# Fitting a Minibinder to a Helicobacter N-Acetyltransferase

The target was UDP-4-amino-4,6-dideoxy-N-acetyl-beta-L-altrosamine N-acetyltransferase, an enzyme from Helicobacter. The site comprised the exposed face of a helix near its N-terminus, the adjoining loops and part of a neighbouring helix.

Target sequence: MIEFKNFVDLNAVERVLVFAWRNHLHIAPLMKTQTIPLKEHLKFIESLKQDKSKRYFLVIDGDEVLGVVCFVDIKLGISCEFGIYQNPDLRGFGAKLMEAMLQYASEVLKVKILHACAFNHNKKAIALYTKFGFCLTKKDTTMSYFLLEISANTCDTNCKNTESQTAIPNNSAGGGGI

Starting minibinder, 75 residues: SKIIELVKTGTIDEKVIEQIREIVLSLDEEEFEELAAELIDYIKEARKKGEKKLGDIGEKIMSIMIKIFMKKQSQ

The predicted pose of the binder on its target:
């Protein structure tokens, strides 16, 4: 059973776990701010208690801690941007994190539009987003920007709305699936 | 610190794992957070110097420390 544990409810070891992941060799380069010191990490988590536009979750499946799912720029019932990063000690859980993210976004946040971005060199994230029906809306020299419209009751494997769409640039901490 | 000295041994055998367990079980939550930050800083510096193996060992030791502390808190 998948469980979302809010960052504001993490205990000390869980905060260290996500801190270590956030600064991991394979995760930090995929983040806009790269590595961060412990004080900055703890200050960020504290700030989430008062910031209604952001939700960060540790994702747990039974006895396995799978990774992080986050949402930023949350406009309940309308839109948000998401980010995902996988536990670097695991392989092959990107799709499961995406499925869990989509379920939370549609059922809890009730958003109709999901945004994502990834560094152009983050091939795994780009492939993962494309697999889940996200459409590329903008690309600059550094980033690719994606959009998914959730309200469709149709297939989860293709993008029904393939026309070009203007994306709003976003500097979220979100990364790709690993 | 003692954890950094274990990273510098360049291996993770049963003796190293037992020493990690002894260290981690002696820590409270604040001490554990501080040790984790110290180890992360060491890993960053080792990788900056091109010492890939020490960085990799450091990250493995971090994962072991976290698992031990999680188990300690759960009983």
């Amino acid at each position: 059973m998948i469980e979302f544990k809010n960052f504001v409810d993490l205990n000390a070891v869980e905060r260290v776990l996500v801190f270590a992941w956030r600064n991991h060799l394979h995760i930090a380069p995929l983040m806009k701010t790269q590595t961060i010191p412990l004080k900055e990490h703890l200050k960020f988590i504290e700030s989430l208690k008062q910031d209604k536009s952001k939700r960060y979750f540790l994702v747990i499946d039974g006895d396995e801690v799978l990774g992080v799912v986050c949402f930023v720029d949350i406009k309940l019932g309308i839109s948000c941007e998401f980010g995902i990063y996988q536990n670097p000690d695991l392989r092959g859980f990107g799709a499961k994190l995406m499925e869990a993210m989509l379920q939370y976004a549609s059922e809890v946040l009730k958003v109709k539009i999901l945004h994502a971005c990834a560094f152009n060199h983050n091939k795994k994230a780009i492939a993962l987003y494309t697999k889940f029906g996200f459409c590329l809306t903008k690309k600059d020299t550094t980033m690719s920007y994606f959009l998914l419209e959730i309200s469709a009751n149709t297939c989860d494997t293709n993008c029904k709305n393939t026309e070009s769409q203007t994306a709003i640039p976003n500097n979220s901490a979100g990364g790709g699936g690993i | 610190s003692k954890i950094i000295e274990l990273v510098k041994t360049g291996t993770i055998d049963e003796k190293v794992i037992e020493q990690i367990r002894e260290i981690v079980l002696s820590l409270d939550e604040e001490e554990f957070e501080e040790l984790a930050a110290e180890l992360i800083d060491y890993i960053k510096e080792a990788r900056k110097k091109g010492e890939k193996k020490l960085g990799d060992i450091g990250e493995k030791i971090m994962s072991i420390m976290i698992k031990i502390f999680m188990k300690k808190q759960s009983q």

Every structure and binding effect described here was predicted by computation, not measured.

In the starting model, the binder met the target with its third and fourth helices. Binder residues Phe32, Ala36, Ile66, Phe69 and Met70 covered a hydrophobic patch formed by the target's Val13, Val16 and Leu17, and polar contacts lay around the margin. Each mutant carried a single swap in the binder and was compared with the current lead, the best design up to that point.

## Around the hydrophobic patch

The swap I66Q, in helix 4, left predicted binding about the same. The binder's Ile66 had rested against target Val16 and Leu17, whereas glutamine lay against Val13. Elsewhere, binder Glu29 gained a salt bridge to target Arg15, and binder Phe32 and Glu33 reached target Ala12 and Leu42, respectively. At the opposite end, the binder's Ile40, Lys44 and Arg47 lost their respective contacts with target Asn23, Thr35 and Leu25. These gains and losses may have offset one another. The starting design remained the current lead.

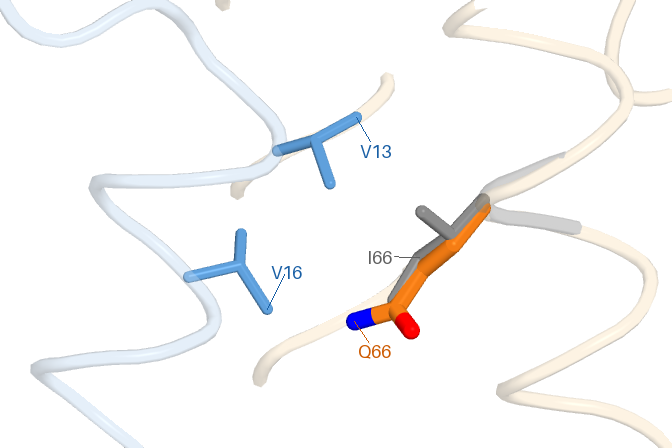
The I66Q swap near target Val13 and Val16, with the old binder laid onto the new pose, the old side chain in gray, the new one in orange and target residues in blue. Here and below, any dashes link polar atoms that lie close in one sampled model; some don't hold up in repeat predictions, and the text doesn't count them.

For F32T, in helix 3, the predicted effect was negative. The ring of the binder's Phe32 had covered target Val13 and Val16. The mutant could not be placed reliably on the target, so its contacts were unknown. Threonine is short and partly polar, and it probably could not supply the nonpolar surface that the two valines favoured. Phenylalanine stayed.

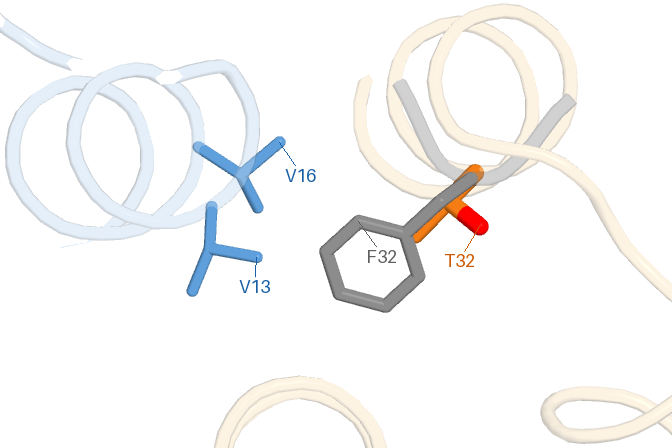
The F32T swap beside target Val13 and Val16.

E29L was predicted to impair binding and was set aside. The binder's Glu29, a turn earlier in helix 3, had leaned on target Ala12. Leucine might seem a natural partner for alanine, but the mutant gave no dependable model of the complex, and the original contact did not explain the loss.

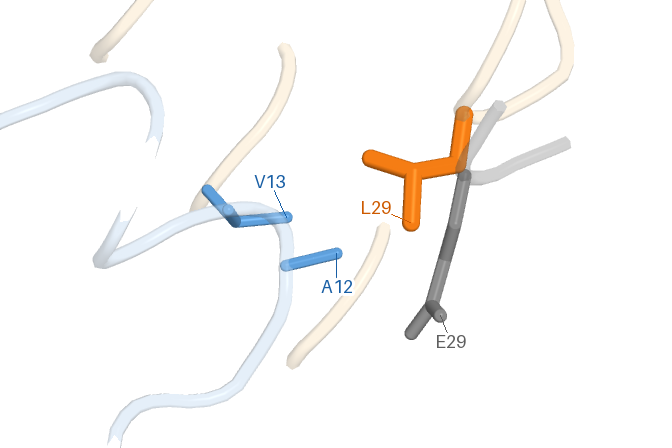
The E29L swap with target Ala12 and Val13.

I66W had a strongly negative predicted effect. Isoleucine at this binder position had fitted against target Val16 and Leu17, while with tryptophan the arrangement of the two proteins became uncertain. Since glutamine had been tolerated, size seemed a likelier cause than polarity: a large, rigid indole may not have fitted between the helices. The current lead kept Ile66.

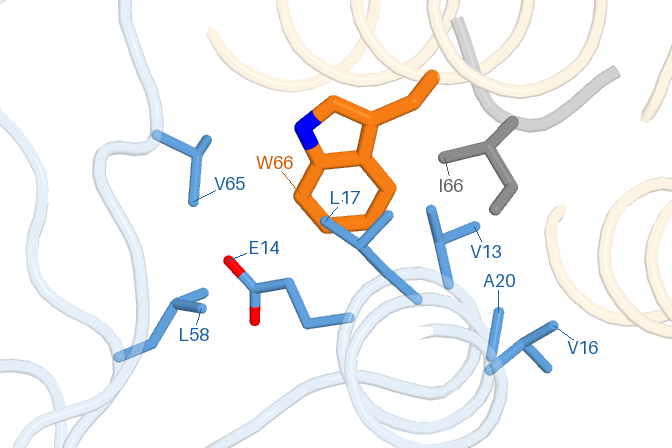
The I66W swap among target residues including Val13, Val16, Leu17 and Ala20.

## Helix 3 opposite target Phe19

I40Q was predicted to improve binding greatly. The binder's Ile40 had contacted target Phe19, Ala20 and Asn23, and glutamine retained the contacts with Phe19 and Asn23. Its methylene groups can lie against an aromatic ring while its amide suits a polar neighbour, which may have made it a better match for this mixed surface, although no hydrogen bond from it was seen.

The changes extended to helix 4, where binder Lys67 formed a salt bridge with target Asp89 and binder Met70 reached target Glu14 and Leu17. Meanwhile, the binder's Glu33, Lys44 and Gln73 drew away from target Val16, Thr35 and Val13, respectively. Some of the benefit may therefore have come from a resettling of the whole binder. This mutant became the current lead.

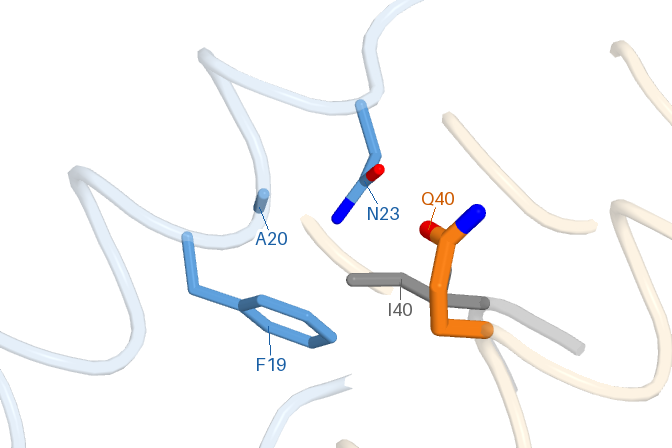
The I40Q swap facing target Phe19, Ala20 and Asn23.

Adding A37G had a positive predicted effect. The methyl group of the binder's Ala37 had pressed against target Leu38, whereas glycine only grazed Leu38 and Phe19. Binder Glu33 also recovered its contact with target Val16. Glycine usually destabilizes a helix, but removing the methyl group here may have let helix 3 sit more comfortably on the target. The swap was carried forward, making A37G/I40Q the current lead.

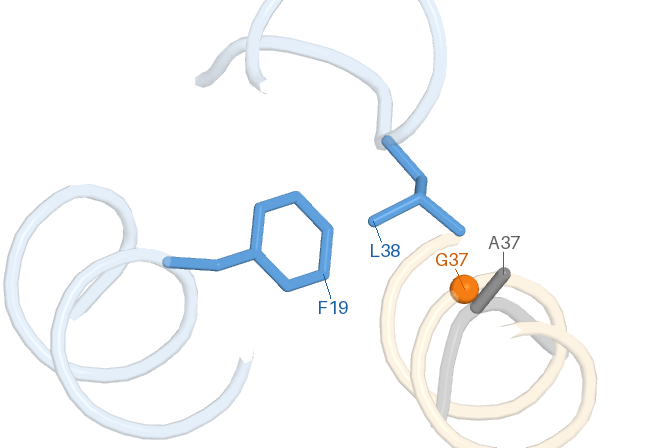
The A37G swap next to target Phe19 and Leu38.

## Helix 3 opposite target Ala12 to Val16

The predicted effect of F32W was strongly negative. Like the binder's Phe32, tryptophan covered target Val13 and Val16, and it also lay against Ala12 and hydrogen-bonded to that residue's backbone. Binder Gln73 regained target Val13, while binder Glu33 lost Val16. These contacts did not account for so large a decline, though the bigger ring may have disturbed the seating of helix 3. The mutant was discarded, an example of how a new hydrogen bond can accompany a poorer prediction.

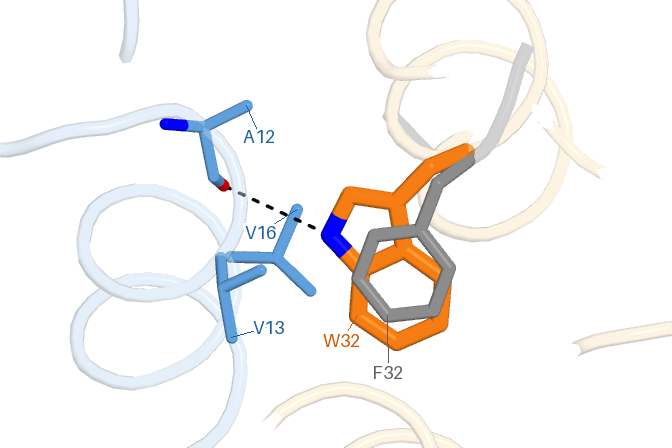
The F32W swap with target Ala12, Val13 and Val16.

A36K was predicted to impair binding severely. The binder's Ala36 had sat directly against target Val16, and no trustworthy placement emerged for the mutant. A position that meets the target with only a methyl group often has little spare room, so lysine probably brought both crowding and a charge that would be costly to bury. Alanine was retained.

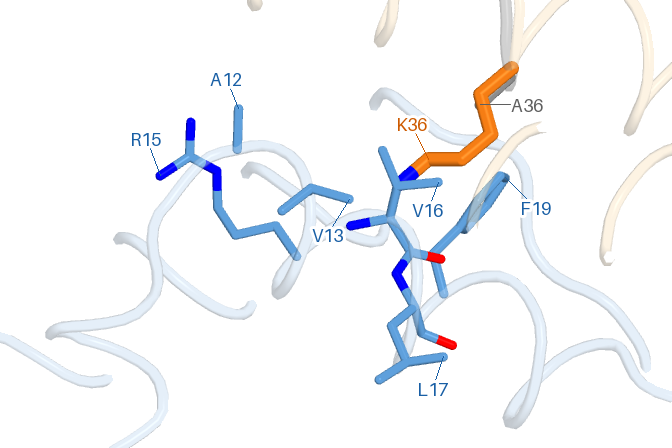
The A36K mutant laid onto the earlier design's pose, near target residues including Arg15, Val16 and Phe19.

With E33D, the predicted effect was large and negative. The binder's Glu33 had lain across target Ala12 and Val16 and formed a salt bridge with Arg15. Aspartate, shorter by a methylene group, made no such bridge and only brushed Ala12, Val16 and Leu38. It may have been penalized for holding a charge close to a nonpolar surface while covering that surface poorly. The swap was not kept.

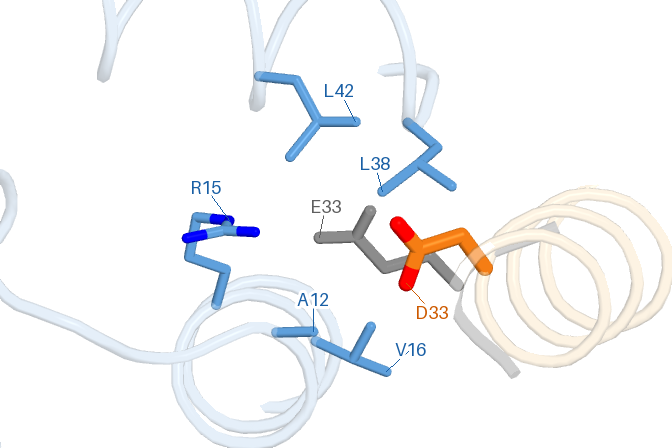
The E33D swap with target Ala12, Arg15, Val16, Leu38 and Leu42.

E33P made little difference to predicted binding. Proline maintained the contact with target Val16 but gave up those with Ala12 and Arg15, and binder Glu29 also lost touch with Ala12. The salt bridge thus appeared dispensable, and the contrast with aspartate suggested that nonpolar contact with Val16 mattered more. The current lead was unchanged.

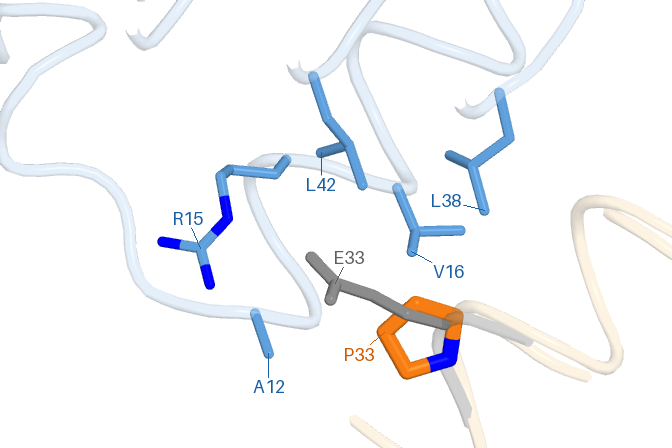
The E33P swap near target Ala12, Arg15, Val16, Leu38 and Leu42.

The F32L mutant was predicted to bind about as well as the current lead and did not replace it. Leucine covered target Val13 and Val16, as phenylalanine had. Taken with the threonine and tryptophan mutants, this suggested that binder position 32 needed a hydrophobic side chain of suitable size, with or without an aromatic ring.

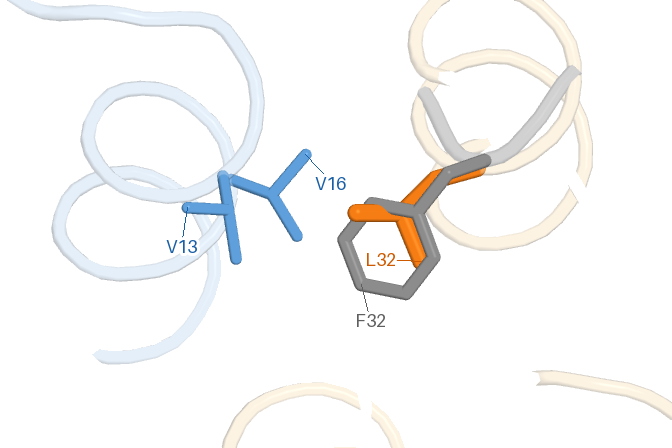
The F32L swap opposite target Val13 and Val16.

For E29S, the predicted effect was neutral, and glutamate stayed. Serine only skimmed target Ala12, against which the binder's Glu29 had rested, so that contact seemed to contribute little. Because serine was tolerated and leucine was not, this position may simply have favoured a polar residue.

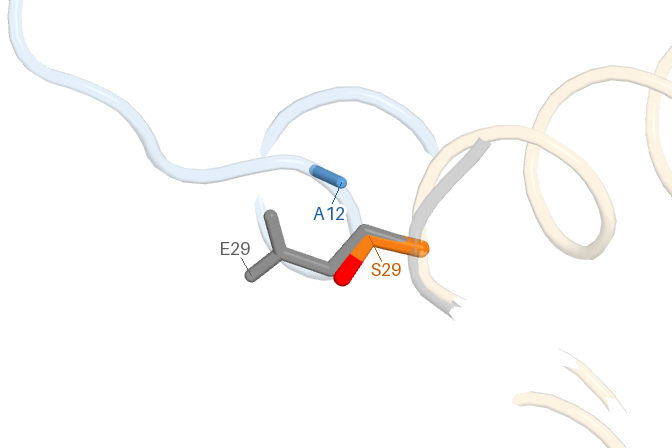
The E29S swap beside target Ala12.

## The rim of the interface

E59I, in helix 4, was predicted to impair binding. In the current lead, binder Glu59 lay against target His24 and hydrogen-bonded to the backbone of Leu25, both in the loop following the target helix. Isoleucine made nonpolar contact with Leu25 but lost the original interactions. The exposed loop backbone was probably better served by a side chain able to hydrogen-bond, and Glu59 was retained.

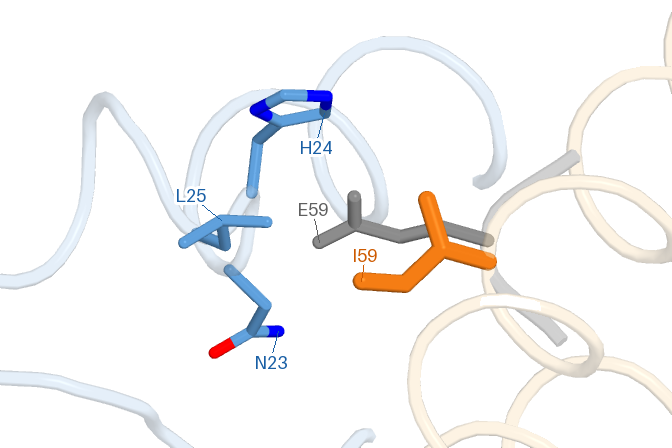
The E59I swap with target Asn23, His24 and Leu25.

Predicted binding was essentially unchanged by D41E, in helix 3. The binder's Asp41 had made only glancing contact with target Pro37, and the longer glutamate did the same. The added reach found no new partner, and the swap was not adopted.

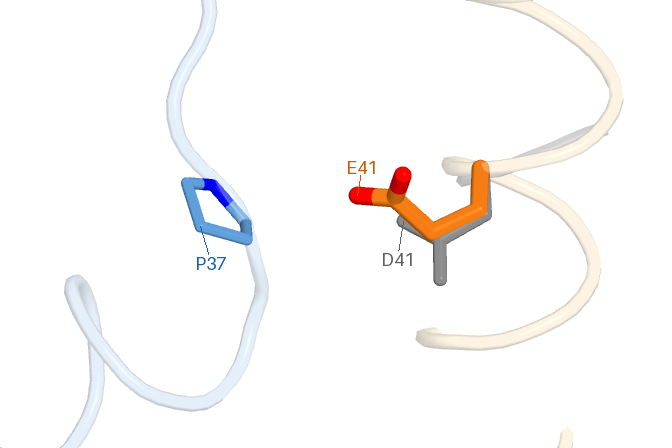
The D41E swap near target Pro37.

K44R had no appreciable predicted effect. The binder's Lys44, a turn further along helix 3, had scarcely reached target Thr35, whereas arginine formed a hydrogen bond to it. Such a bond at the edge of an interface competes with water, which may explain why it brought no clear gain. The current lead kept lysine.

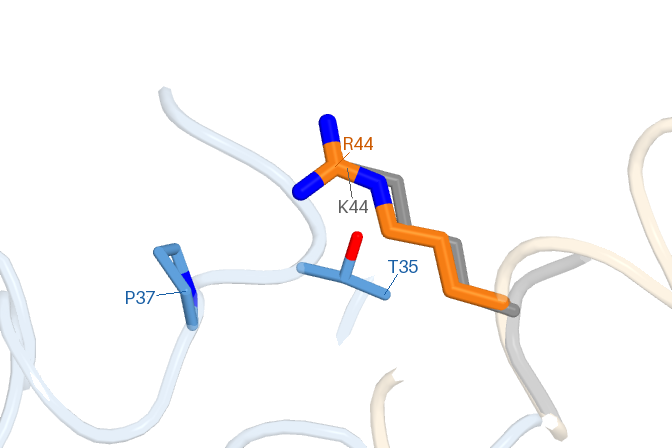
The K44R swap with target Thr35 and Pro37.

The E33V mutant was level with the current lead in predicted binding and was not carried forward. Valine lay against target Val16 without the contact with Ala12 or the salt bridge to Arg15 that the binder's Glu33 had made. Glutamate, proline and valine all covered Val16 and fared alike, while aspartate hardly did so and fared much worse. This strengthened the inference that the position served mainly to cover Val16.

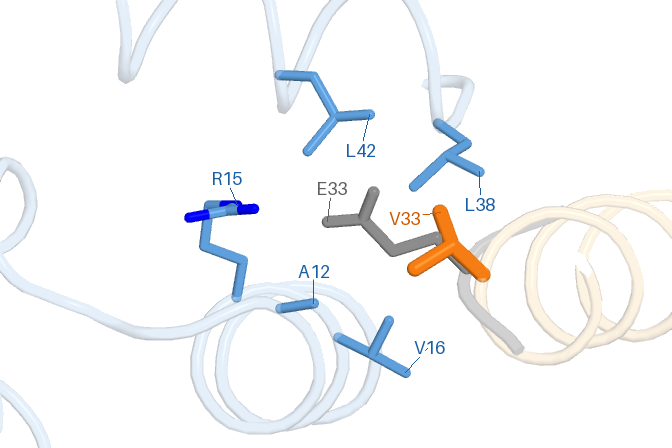
The E33V swap among target Ala12, Arg15, Val16, Leu38 and Leu42.

D56W, in helix 4, was predicted neither to improve nor to impair binding. The binder's Asp56 had been in marginal contact with target Leu25, and tryptophan found no consistent partner on the target. The position probably lay too far out for added bulk to matter, and the swap was dropped.

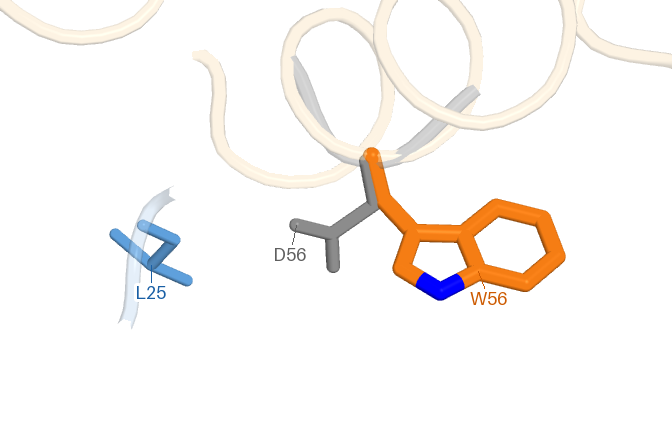
The D56W swap beside target Leu25.

## The interface as a whole

The best design overall was A37G/I40Q. It was predicted to bind far better than the starting minibinder, and its interface was modelled with confidence.

Final sequence: SKIIELVKTGTIDEKVIEQIREIVLSLDEEEFEELAGELQDYIKEARKKGEKKLGDIGEKIMSIMIKIFMKKQSQ

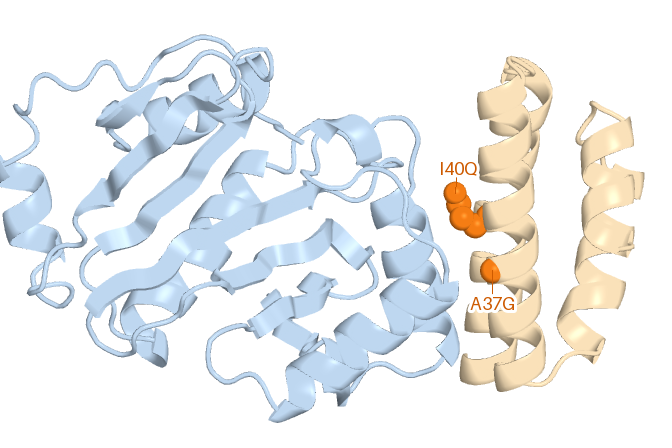
The whole final complex, with the target in pale blue, the binder in pale orange and the A37G/I40Q swaps as orange spheres.

The predictions favoured a binder that covered target Val13, Val16 and Leu17 without crowding them. On the binder, this meant phenylalanine or leucine at position 32, a small residue such as alanine at 36, and a side chain able to cover Val16 at 33, where glutamate, proline and valine all served. Position 66 accepted the moderate bulk of isoleucine or glutamine. Phe69 and Met70 completed the modelled patch but were never varied.

Beyond that patch, the predictions favoured glutamine at binder position 40, facing target Phe19 and Asn23, and, alongside that glutamine, glycine at 37. They also preferred a hydrogen-bonding glutamate to isoleucine at 59. Binder Arg47 against target Leu25 and binder Lys67 paired with target Asp89 were part of the final interface, though neither was tested by a swap.

The changes to avoid, according to the predictions, were tryptophan at binder position 32 or 66, lysine at 36 and aspartate at 33, followed by threonine at 32 and hydrophobic replacements at 29 and 59. Larger side chains at the peripheral positions 41, 44 and 56 brought no predicted advantage.